# Shaping a minibinder for a bacterial DUF3168 protein

The target is a bacterial DUF3168 domain-containing protein, possibly just one domain of it. Its binding site spans several strands and their loops, mixing aromatic patches with charged side chains.

Target sequence: MTAPGDLQQALFLRLKSDASLSALLGGAGLLERATDNVAFPYVTSGQTSAFDWDTGAENNDDQLITLHVWSKAHGEAETRAIMDAIKARLAGAVLVIGPRGQTRLSLEFSEARYDEELLVHHGLLRFRALTQENA

Starting minibinder, 91 residues: MEEFKRKFFEYLYEEIAESLPGLTEEEKEALREALYDLVMSAKSKEELKRIEADIFAELEFRRHLVPPAKFKAVVLSRIMRLIERKLRAMR

Every structure and binding outcome here is predicted by computer, and none is measured in a laboratory. Each candidate modifies the working design, the best so far. Residues belong to the binder unless labelled as target.

## 1. E60D

Q: What does E60D do in helix 3?

A: It ranks higher and becomes the working design. Both acids hydrogen-bond to the target Q47 backbone, but D60 also meets target G46 and hydrogen-bonds to target H68. The shorter side chain may fit this spot more readily.

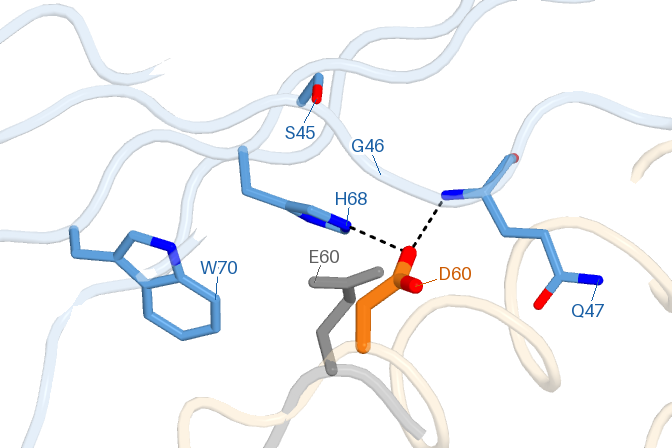
E60D, with the old side chain gray, the new one orange, and target residues including G46, Q47 and H68 blue. The close-ups each come from a single predicted structure, whose polar contacts are dashed; the text counts only contacts that most of the models share.

## 2. F8Y, R50L, D60E

Q: How do F8Y, R50L and D60E fare together?

A: The modelled interface deteriorates sharply, so they are dropped. L50 cannot keep arginine's salt bridge to target E111, and E60 trades target G46, Q47 and H68 for a hydrogen bond to target T44. Either loss could matter.

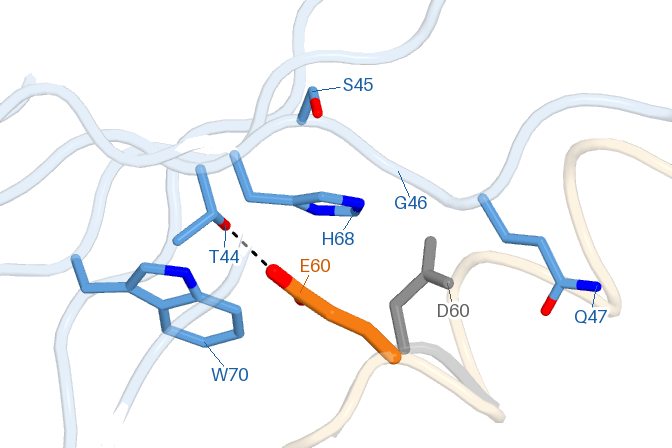
D60E beside target T44, Q47 and H68.

## 3. Y11F, F56N, R62P

Q: What about Y11F, F56N and R62P?

A: The ranking hardly moves, and the working design stays. F11 lacks the hydroxyl that bonds to the target A50 backbone, and N56 only grazes target Q47. P62 shifts from target A34 and Y42 to target W70 and L118, perhaps compensating.

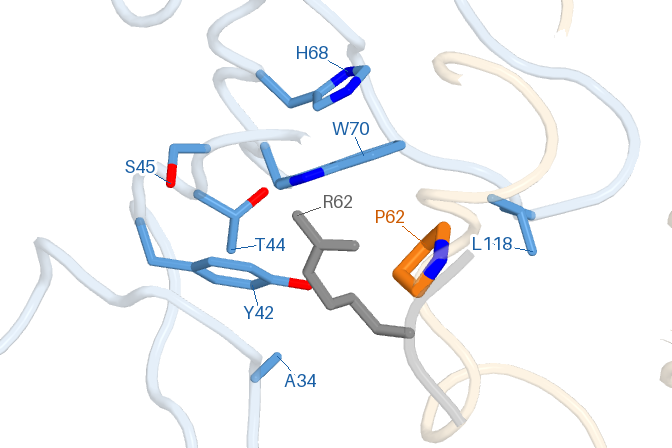
R62P among target A34, Y42, W70 and L118.

## 4. Y11L, A53Q, L65Y

Q: Where do Y11L, A53Q and L65Y rank?

A: Far lower, and none is kept. Q53 adds contact with target L124 and Y65 with target L118, but L11 loses target A50 and its hydrogen bond. Extra contacts alone do not guarantee a better prediction.

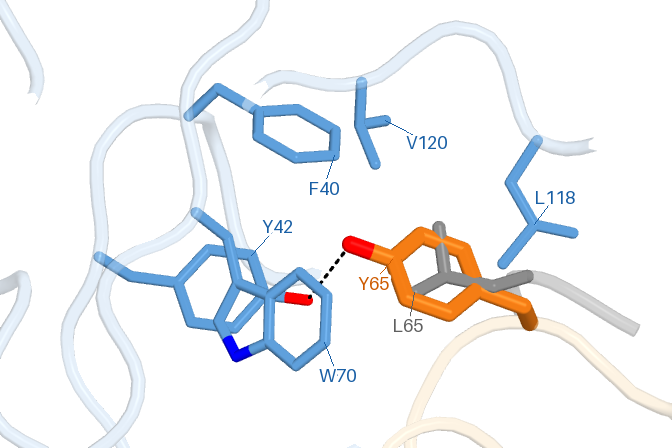
L65Y near target W70 and L118.

## 5. R78K

Q: Does R78K matter in helix 4?

A: It is predicted to be harmful, so R78 stays. Both side chains form salt bridges with target D115 and E117, leaving the decline unexplained by contacts.

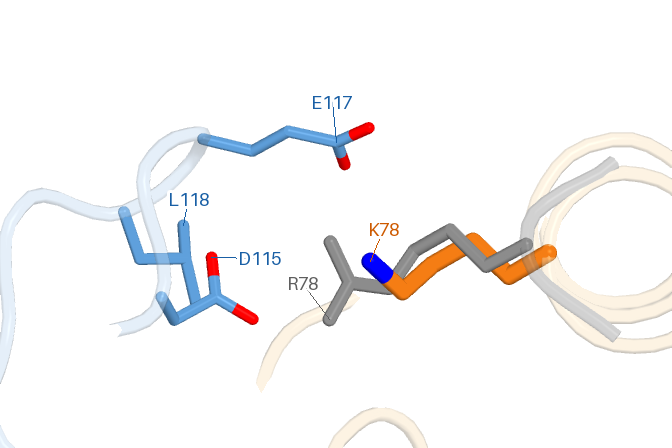
R78K facing target D115 and E117.

## 6. E15S, D60F, R62N

Q: What follows from E15S, D60F and R62N?

A: This candidate is much less likely to bind, by the model, and is discarded. Positions 15 and 60 lose their hydrogen bonds to target Q47, F60 also loses target H68, and N62 leaves target A34 and Y42. The damage may be shared.

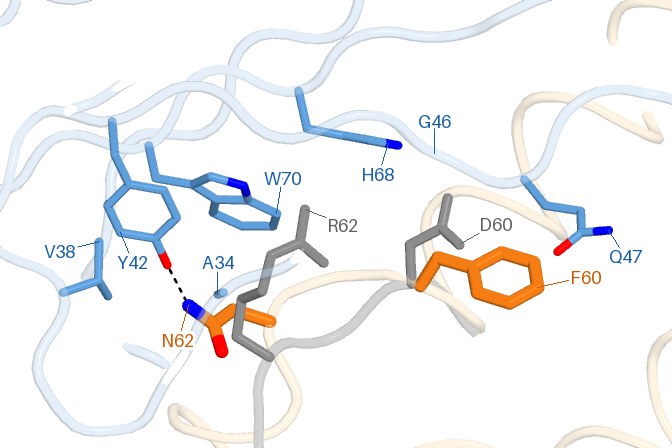
R62N and D60F with target Y42, Q47 and H68.

## 7. F8V, A53E, D54N

Q: How does the interface respond to F8V, A53E and D54N?

A: It deteriorates greatly in the model, so all are dropped. Neutral N54 loses the salt bridge to target R113. V8 and E53 keep their partners, but Y11 loses target A50, suggesting that helix 1 shifts.

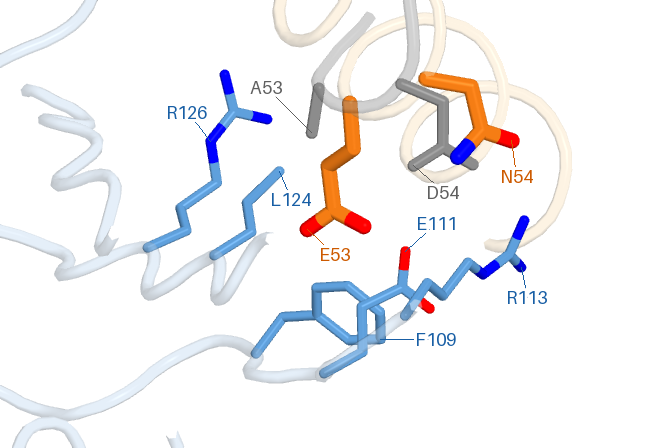
A53E and D54N near target F109, R113 and R126.

## 8. F61M, R62A, R63F

Q: What do the loop substitutions F61M, R62A and R63F change?

A: They are predicted to be harmless, but are not adopted. M61 adds contact with target W70, possibly offsetting A62's loss of target A34 and Y42. Position 63 makes little contact either way.

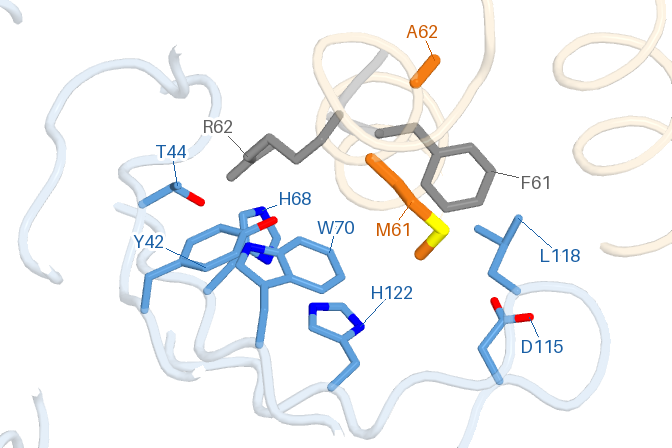
F61M and R62A beside target Y42, W70 and L118.

## 9. K7R

Q: Does K7R make a difference in helix 1?

A: It ranks about level, and K7 remains. Both long, positive side chains rest against target F51.

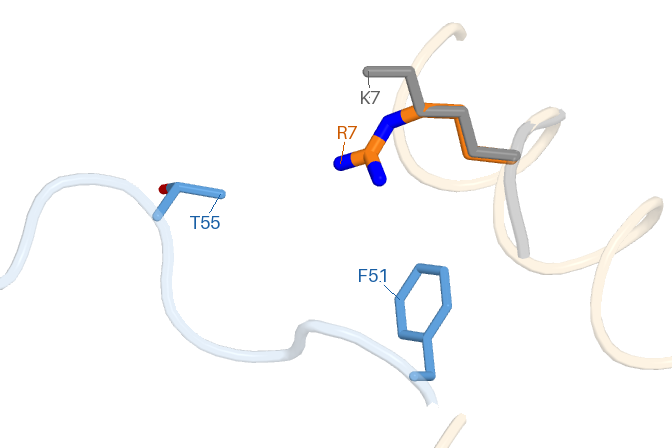
K7R next to target F51 and T55.

## 10. E15K, R62P

Q: What happens when E15K accompanies R62P?

A: The modelled interface improves, and both join the working design. K15 gives up the hydrogen bond to target Q47, while P62 keeps target A34 and Y42 and adds target W70. Proline may steady the loop against these rings, though candidate 3 includes it without a net gain, and neither substitution is tested alone.

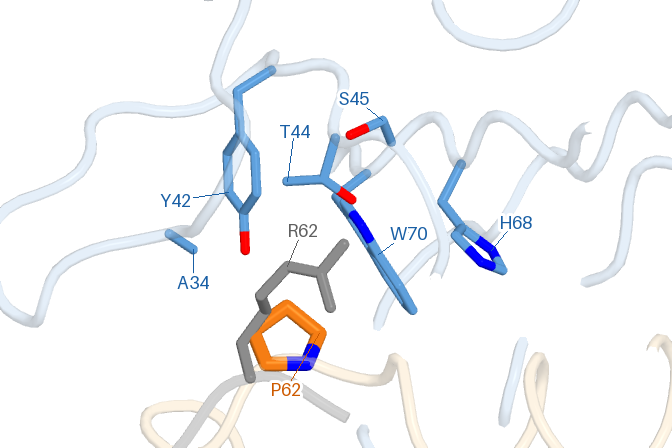
R62P with target A34, Y42 and W70.

## 11. F8S, F56R, D60E

Q: How do F8S, F56R and D60E compare?

A: They rank far lower and are set aside. Small, polar S8 loses target F51, and R56 merely brushes target Q47 and T48, where phenylalanine sits snugly. Here E60 keeps aspartate's contacts, so the missing rings are the likelier cause.

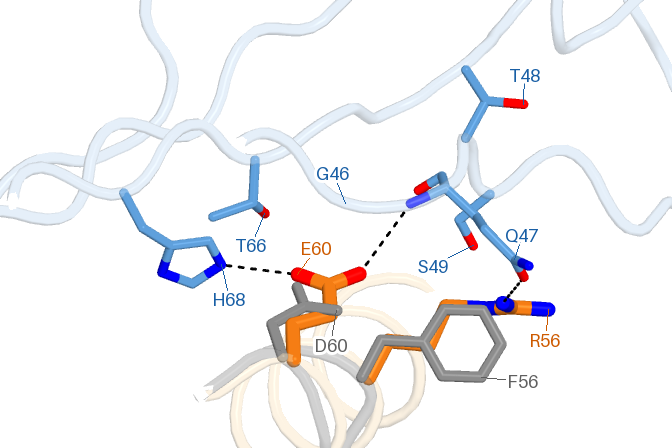
D60E and F56R along target Q47, T48 and H68.

## 12. K49D, F61I, V74F

Q: What comes of K49D, F61I and V74F?

A: The candidate is more likely to bind, by the model, and becomes the working design. F74 lies against target E117 and L118, where valine scarcely reaches. That may outweigh D49 loosening contact with target W53 and I61 leaving target W70, though the effects cannot be separated.

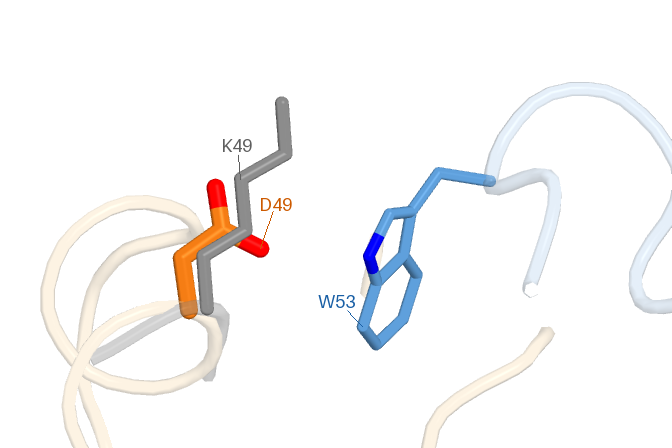
K49D near target W53, with the old binder overlaid on the new pose.

## 13. L48I, E52K

Q: What is the effect of L48I and E52K in helix 3?

A: The pair is predicted to be harmful and is dropped. I48 still meets target W53, and K52 still hydrogen-bonds to target S49. The charge reversal, however, removes the salt bridge to target R126, a plausible cause.

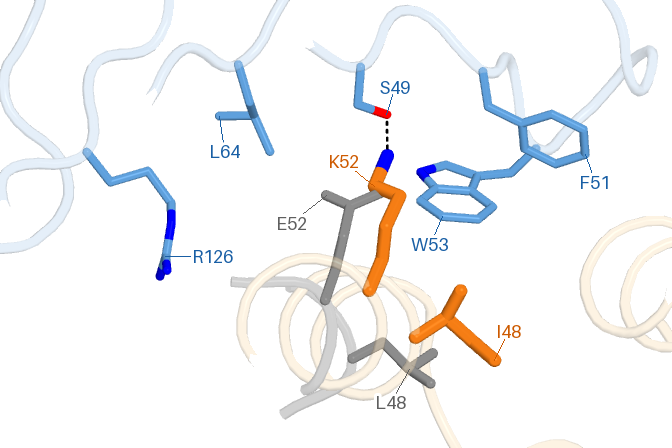
E52K and L48I beside target S49, W53 and R126.

## 14. F8I, F56P, R81Y

Q: Where do F8I, F56P and R81Y land?

A: They rank lower, leaving the working design unchanged. I8 retains target F51 and W53, but Y81 forfeits the salt bridge to target E117. P56 loses target S49 and may distort helix 3.

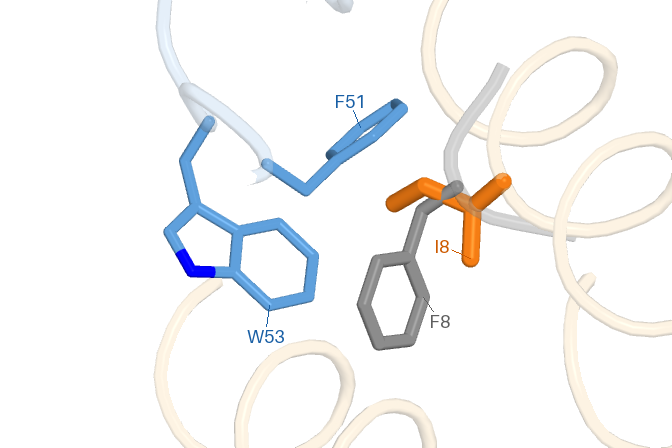
F8I against target F51 and W53.

## 15. H64N

Q: How does H64N fare in the loop?

A: The modelled interface holds steady, and H64 stays. N64 loses the ring's close fit with target V38, F40 and Y42 but keeps the hydrogen bond to target Y42, which may be what matters.

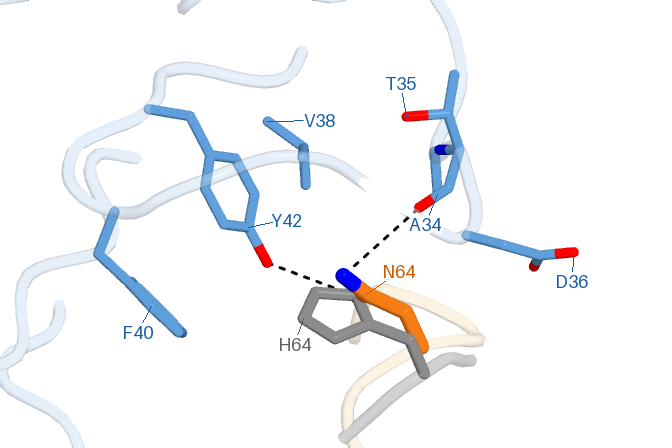
H64N near target V38, F40 and Y42.

## 16. F56Y

Q: What does the added hydroxyl of F56Y do?

A: It is predicted to be harmless, though F56 is retained. Y56 keeps target Q47 while losing target S49, suggesting that either ring serves.

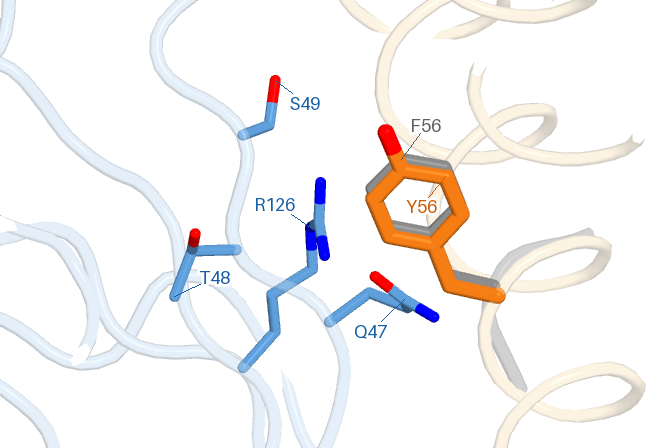
F56Y alongside target Q47 and S49.

## What this target wants

Candidate 12 is the best overall. It carries E15K, K49D, E60D, F61I, R62P and V74F, ranks far above the start, and has a confidently predicted interface.

Final sequence: MEEFKRKFFEYLYEKIAESLPGLTEEEKEALREALYDLVMSAKSKEELDRIEADIFAELDIPRHLVPPAKFKAFVLSRIMRLIERKLRAMR

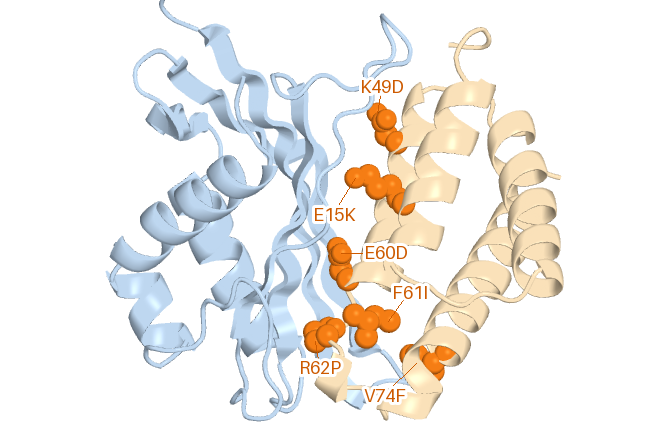
The final complex, with the target pale blue, the binder pale orange, and side chains changed from the start as orange spheres.

The predictions favor aspartate at binder position 60, hydrogen-bonded to target Q47 and H68. This is the only gain traced to a single substitution. They also favor designs that cover the target's hydrophobic patches: F4, F8, Y11 and L48 around target F51 and W53, P62 against target Y42 and W70, and F74 beside target L118. Matching charges complete the interface, with R50 facing target E111, E52 facing target R126, and R78 and R81 at the acidic patch around target E117.

The predictions tolerate arginine at position 7, tyrosine at 56 and asparagine at 64, but disfavor lysine at 78. Evidence from combined substitutions is less certain, but it argues against replacing F8, reversing the charge at 52, putting phenylalanine at 60 or proline at 56, and removing the charge at 50, 54 or 81.